The target is DNA-directed RNA polymerase subunit Rpo11.

Target sequence: MEVELRDLTKKEANLSILGGDIAVLYIIQDKLLRSSTTEFAGVITRHPLTNDLWMRVVSSKPLKDIIKATDTAISEATELKKLLASKIKVN

Starting nanobody sequence: QLQLVESGGGLVQAGGSMRLSCAASGSITNKLMGWHRQAPGKQRELVAAIHNTIATADDSVKGRFTISRDNTKNTVYLQMNSLKVEDTAVYYCARIRLVGSTGYNYWGQGTQVTVSS

The two are predicted to dock like this:
């Protein structure tokens, strides 16, 4: 899976994601839309058979907002993994 | 994959300046590069990021920290000015992947920055 910044300005970012899972992008979209600085966040499947995904973000600082949303999602997944690991230990 | 080596950390007085460097093992052209930091007991947080000519920084460091890059040397820099005790952390250079098959950013080993009052 590769993420490419197709177009980046001070107020807009466009991402092309090849070989990704659209559910991950919806998680990131949810994080973005909870922020008051996000004007728009949209996910589009351009080619369903190739999983060619596109995401457009409009905000006052789109690059920062996208990176922070991704970091938050990773942190939440990491905490869930730690919780599950502690519950299944037999020692 | 891309290896990253941070350097330039150390001890500095509050109000001082420091420049961090991140040497990459390969091309950083058209790649999203950045710096994160982690203070004890806290989550790793974004400090600054750069893609081509567009740079951003976290609000906590805006106006004090500047990210830059030299594509011919495959190096990313973080210029830190007006340092505060709150900036004390391990600073990690990253090739930032928003979503990837590996699932994670590529990180360096980190460099300690300690700001004394």
């Amino acid at each position: 899976m590769e993420v490419e910044l197709r177009d980046l300005t001070k107020k807009e970012a466009n991402l092309s994601i090849l070989g990704g899972d659209i559910a991950v992008l919806y998680i990131i979209q949810d994080k973005l839309l909870r922020s008051s600085t996000t004007e728009f966040a949209g996910v589009i499947t351009r080619h369903p058979l190739t999983n060619d995904l596109w995401m457009r973000v409009v905000s006052s600082k789109p690059l920062k907002d996208i990176i922070k949303a991704t970091d938050t999602a990773i942190s939440e997944a990491t905490e869930l993994k730690k919780l599950l690991a502690s519950k299944i230990k037999v020692n | 994959q891309l290896q990253l080596v941070e350097s330039g950390g150390g001890l500095v007085q509050a109000g001082g300046s420091m420049r961090l460097s991140c040497a990459a093992s390969g091309s950083i052209t058209n790649k999203l590069m950045g710096w994160h930091r982690q203070a004890p007991g806290k989550q790793r947080e974004l400090v600054a990021a750069i893609h081509n000519t567009i740079a951003t920084a976290d609000d906590s460091v805006k106006g004090r920290f500047t990210i830059s890059r030299d594509n011919t040397k495959n190096t990313v820099y973080l210029q830190m000015n007006s340092l505060k005790v709150e900036d004390t952390a391990v600073y990690y250079c990253a090739r930032i992947r928003l979503v990837g098959s590996t699932g994670y950013n590529y990180w360096g080993q980190g460099t300690q920055v300690t700001v004394s009052s």

All structures and binding changes described here were predicted by computation, and none was checked by experiment.

## Step 1: H51F/T56Y

H51F/T56Y reduced predicted binding relative to the starting design, which served as the first reference. In the binder's CDR2, H51 had rested against target L5 and L8, and T56 against target L63 and K64. The variant could not be placed reliably on the target. The larger side chains may have crowded these sites, but their effects could not be separated.

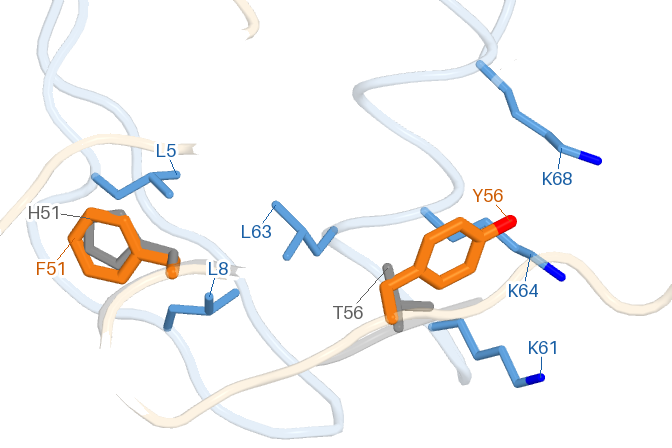
H51F/T56Y laid onto the earlier pose, with old side chains in gray, new ones in orange and target residues, including L5, L8, L63 and K64, in blue. These views use one predicted model apiece and draw its polar contacts as dashes; only those that persist from model to model count as bonds in the text.

## Step 2: H51N/L98V

H51N/L98V scored below the reference. Binder L98, in CDR3, had reached a hydrophobic patch formed by target V3, L15 and I66. Both replacements were smaller and plausibly covered less nonpolar surface, although no dependable structure emerged to show it.

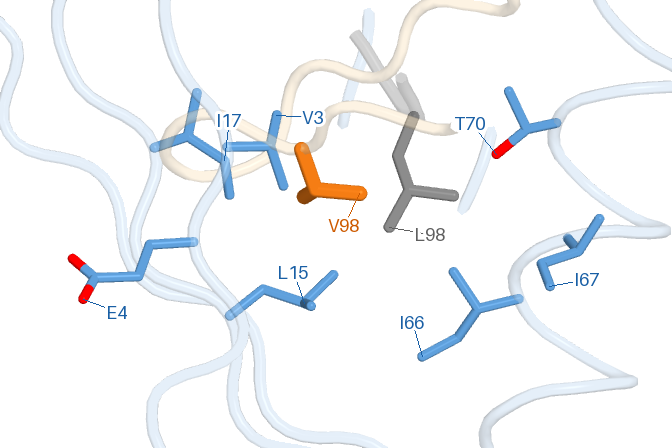
L98V laid onto the earlier pose, near target V3, L15 and I66.

## Step 3: H51V/Y104D

H51V/Y104D was computed to be unfavorable. The binder gave up the ring that had met target L5 and L8, along with the one that had met target I74. A charged aspartate would be a poor partner for isoleucine, but with the binding mode uncertain, either substitution could have been responsible.

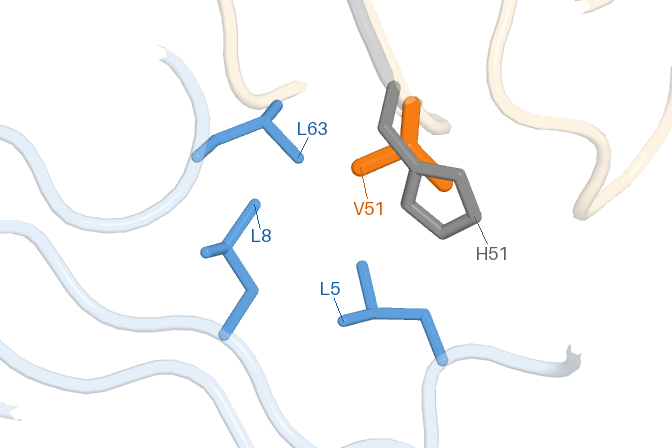
H51V beside target L5, L8 and L63.

## Step 4: I96V/S101V

I96V/S101V brought a predicted loss. In CDR3, I96 had leaned on target I67, while S101 had only grazed target M1. Trimming a carbon from I96 may have loosened its fit, though the variant's placement was too doubtful to tell.

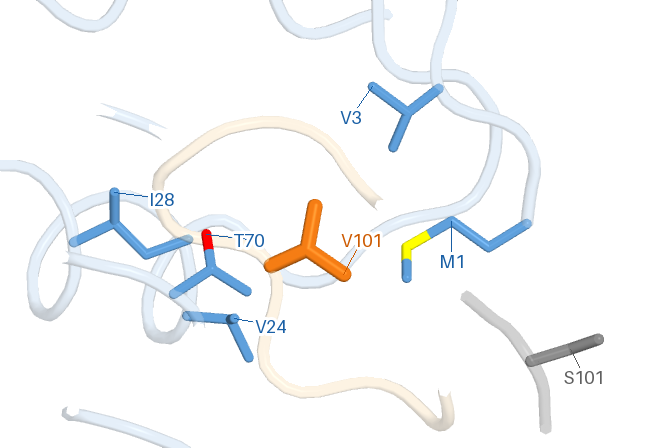
S101V overlaid on the earlier pose, with target M1, V3 and V24.

## Step 5: I96M/Y104F

I96M/Y104F was predicted to destabilize the complex. The original side chains had contacted target I67 and I74, respectively, and both replacements were hydrophobic. Even so, no convincing pose was found, and the old contacts did not explain the loss.

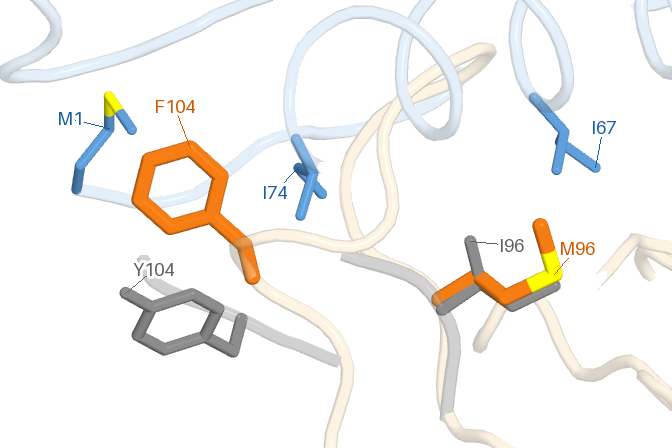
I96M/Y104F laid onto the earlier pose, with target M1, I67 and I74.

## Step 6: V99G/G100L

V99G/G100L greatly improved predicted binding and became the reference. Previously, binder V99 had contacted target M1 and V24, while G100 had hardly reached the target. Now G99 made only glancing contacts, and L100 settled against the helical target residues V24, I27 and A73. Framework L46 also picked up target K68.

In effect, the pair moved a hydrophobic side chain one position along CDR3 and lengthened it. This probably buried more nonpolar surface, and the flexible glycine may have helped the loop adjust.

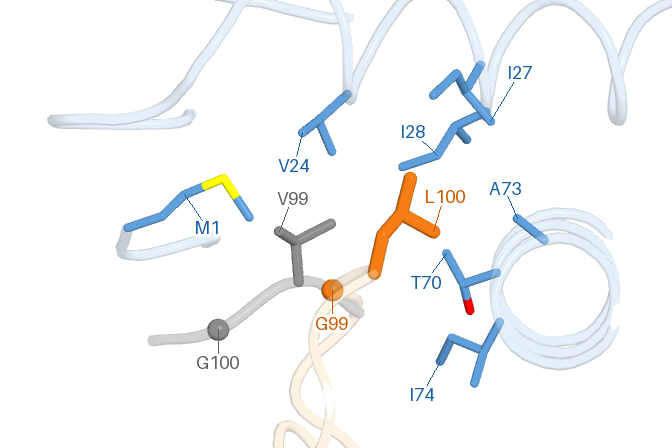
V99G/G100L near target M1, V24, I27 and A73, with the old binder laid onto the new pose.

## Step 7: D58E/L98I

D58E/L98I scored below the new reference. Binder E58 preserved the salt bridge to target K68 and also lay against that lysine, while binder L46 lost contact with it. At position 98, leucine had touched target V3, L5, I66 and I67, whereas isoleucine touched V3, L15 and I66. Branching nearer the backbone may have suited this patch less well, though the substitution was not tested alone.

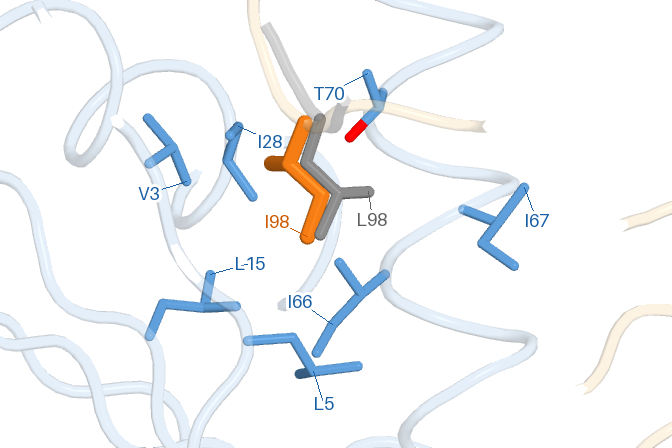
L98I among target V3, L5, L15, I66 and I67.

## Step 8: I50Y/I96F

I50Y/I96F produced a large predicted loss. Binder I50 had just brushed target L63, and I96 had sat against target I67. The variant had no trustworthy pose, perhaps because the aromatic rings needed more room than the interface offered.

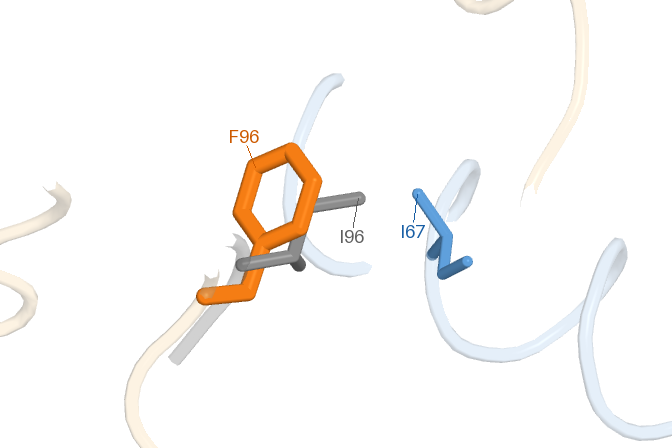
I96F overlaid on the earlier pose beside target I67.

## Step 9: S101P

S101P was computed to be favorable and was carried forward. The serine had made no lasting contact, but the proline met target I74. Binder L98 gained a backbone-to-backbone hydrogen bond with target V3, and binder I54 reached target K10 and L63.

Proline restricts the backbone and may have held CDR3 in a more suitable shape. The predicted gain came even though binder H36 lost its hydrogen bond to target D71, and target K68 lost both its salt bridge with binder D58 and its contact with binder L46.

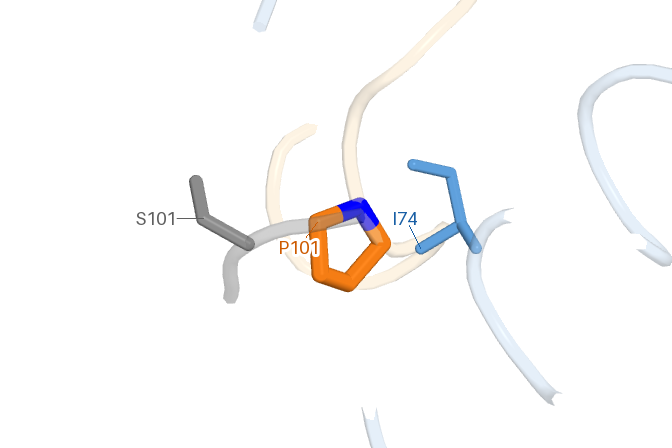
S101P beside target I74, with the old binder laid onto the new pose.

## Step 10: I54Q/R97E

With I54Q/R97E, predicted binding fell sharply. Binder I54 had lain against target L8, T9, K10 and L63, and R97 had formed a salt bridge with target E2. No reliable complex emerged. Making the first site polar and putting like charges together at the second were both plausible causes.

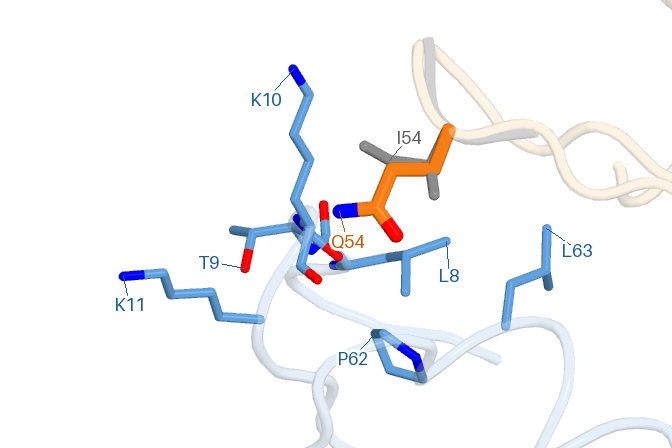
I54Q laid onto the earlier pose, near target L8, T9, K10 and L63.

## Step 11: I50V/L100Q

I50V/L100Q scored far below the reference. Binder I50 had only skimmed target L63, and in this reference's model L100 lay against target E2 rather than the helical patch. Losing the hydrophobic leucine may have mattered, but these contacts explained little, and the variant's pose was unresolved.

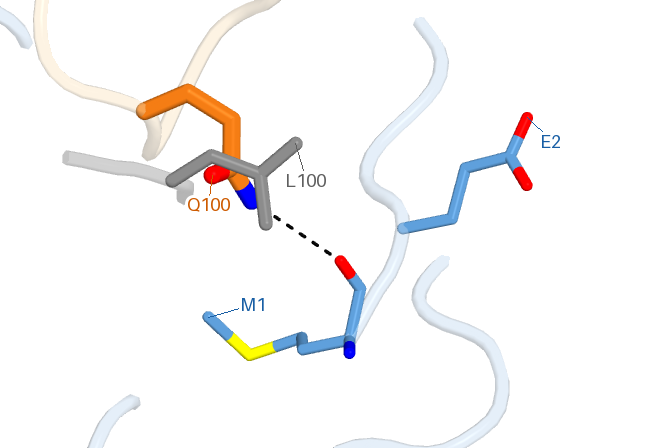
L100Q with target M1 and E2.

## Step 12: L98M

L98M was predicted to destabilize the complex strongly. The leucine had nestled against target V3, L5 and I67 while its backbone bonded to V3. Methionine is also hydrophobic, yet it left the binder without a well-defined pose. This isolated substitution suggested that leucine's shape mattered, consistent with the losses in the pairs containing L98V and L98I.

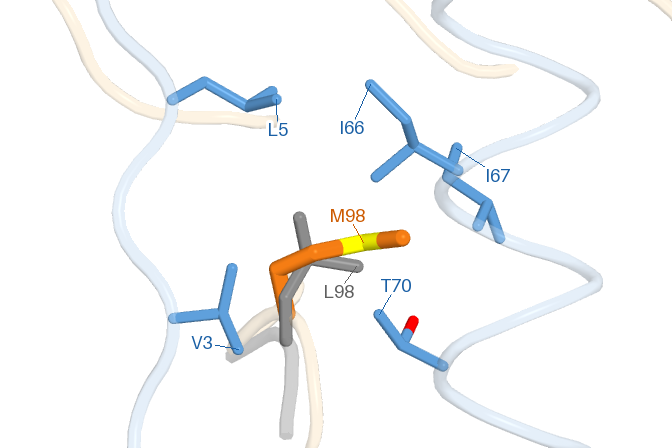
L98M overlaid on the earlier pose, among target V3, L5, I66, I67 and T70.

## Step 13: I54V/P101S

I54V/P101S was computed to be highly unfavorable. The shorter V54 held on to target L8 alone, S101 no longer reached target I74, and binder L98 lost its backbone bond to target V3. Hydrogen bonds from binder H36 and A57 to target D71 and K61, respectively, did not compensate, nor did renewed contact between binder L46 and target K68. Since P101S undid step 9, the valine was probably not solely responsible.

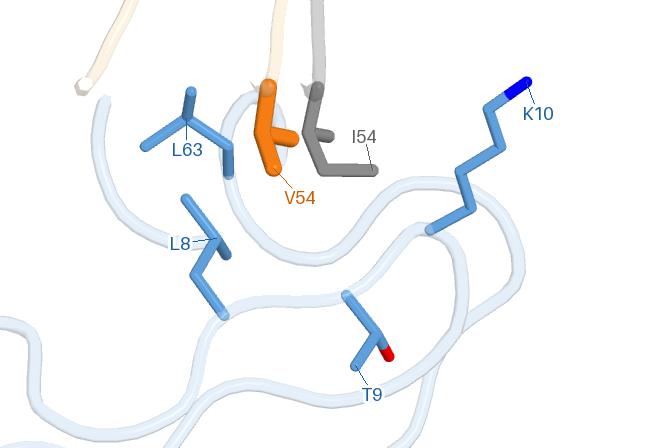
I54V beside target L8, T9, K10 and L63.

## Step 14: G99M/Y104G

G99M/Y104G gave a large predicted gain and became the reference. Local contacts did not explain it: M99, like the glycine before it, only grazed the target around M1 and I74, and position 104 made no steady contact before or after.

Elsewhere, binder H36 regained its hydrogen bond to target D71, the backbone of binder A57 bonded to target K61, and binder L46 met target K64. Meanwhile, binder I54 let go of target L63, and binder L98 of target L5 and I67. The pair may have reshaped CDR3 and let the whole binder settle differently.

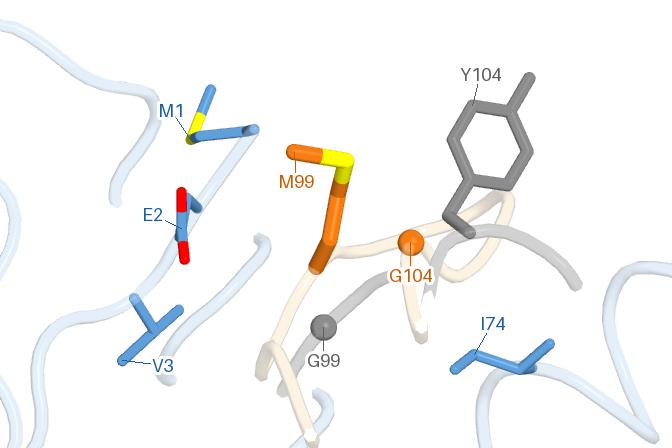
G99M/Y104G with target M1, E2, V3 and I74.

## Step 15: L32W/L100D

L32W/L100D greatly reduced predicted binding. In the reference, L32 of CDR1 covered target L63 and I67. Binder L100 sat among target V24, I28, T70, A73 and I74, with a backbone hydrogen bond to M1. The variant could not be positioned with confidence. Tryptophan may have been too bulky, and burying aspartate in a largely nonpolar site would be expected to be costly.

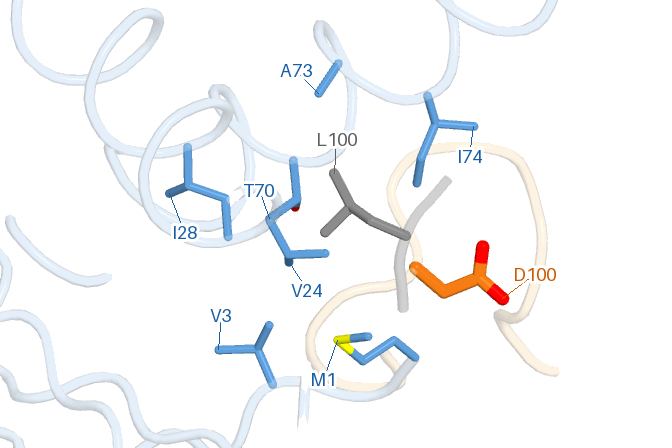
L100D laid onto the earlier pose, among target V24, I28, T70, A73 and I74.

## Step 16: T56S/L100G

T56S/L100G led to a large predicted loss. Lacking threonine's methyl group, binder S56 only brushed target L63 and K64. G100 kept just a faint contact with target M1 and left the leucine's hydrophobic site unfilled. Lost packing was the likely cause, though the share of each substitution was unknown.

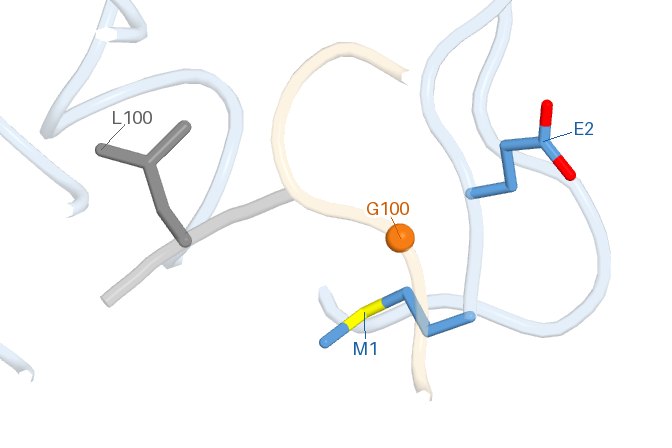
L100G near target M1 and E2, with the old binder laid onto the new pose.

## What the predictions favor

The best design came from step 14 and scored far above the start, with a confidently modelled interface. Relative to the starting sequence, it carried V99M/G100L/S101P/Y104G.

Final sequence: QLQLVESGGGLVQAGGSMRLSCAASGSITNKLMGWHRQAPGKQRELVAAIHNTIATADDSVKGRFTISRDNTKNTVYLQMNSLKVEDTAVYYCARIRLMLPTGGNYWGQGTQVTVSS

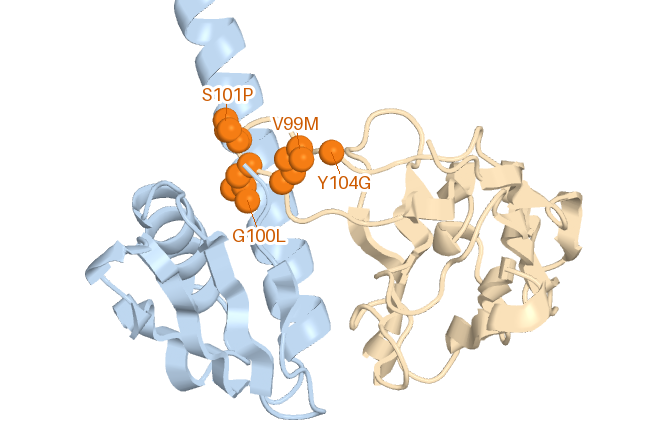
The final complex, with the target in pale blue, the binder in pale orange and side chains that differ from the start as orange spheres.

Against Rpo11, the predictions favor closely fitted aliphatic side chains. In CDR3, that means leucine at 98 against target V3, I66 and T70, and leucine at 100 against target V24, I28, A73 and I74, both with backbone bonds to the target's N-terminal stretch. They also favor proline at 101 and the M99/G104 pair, possibly for loop shape.

The rest of the favored packing comes from binder L32, L46 and I96 around target I67, binder H51 and I54 at target L8, and binder T56 at target L63 and K64. Complementary polar groups complete the modelled interface: binder R97 with target E2, D58 with target K68, D59 with target K61 and K64, and H36 with target D71.

The predictions disfavor replacing L98, even with the similarly sized methionine. On the weaker evidence of paired substitutions, they also argue against polar residues or glycine at 100, charge reversal at 97, smaller side chains at 51, 54, 56 or 96, and bulky aromatics at 32, 50, 51, 56 or 96.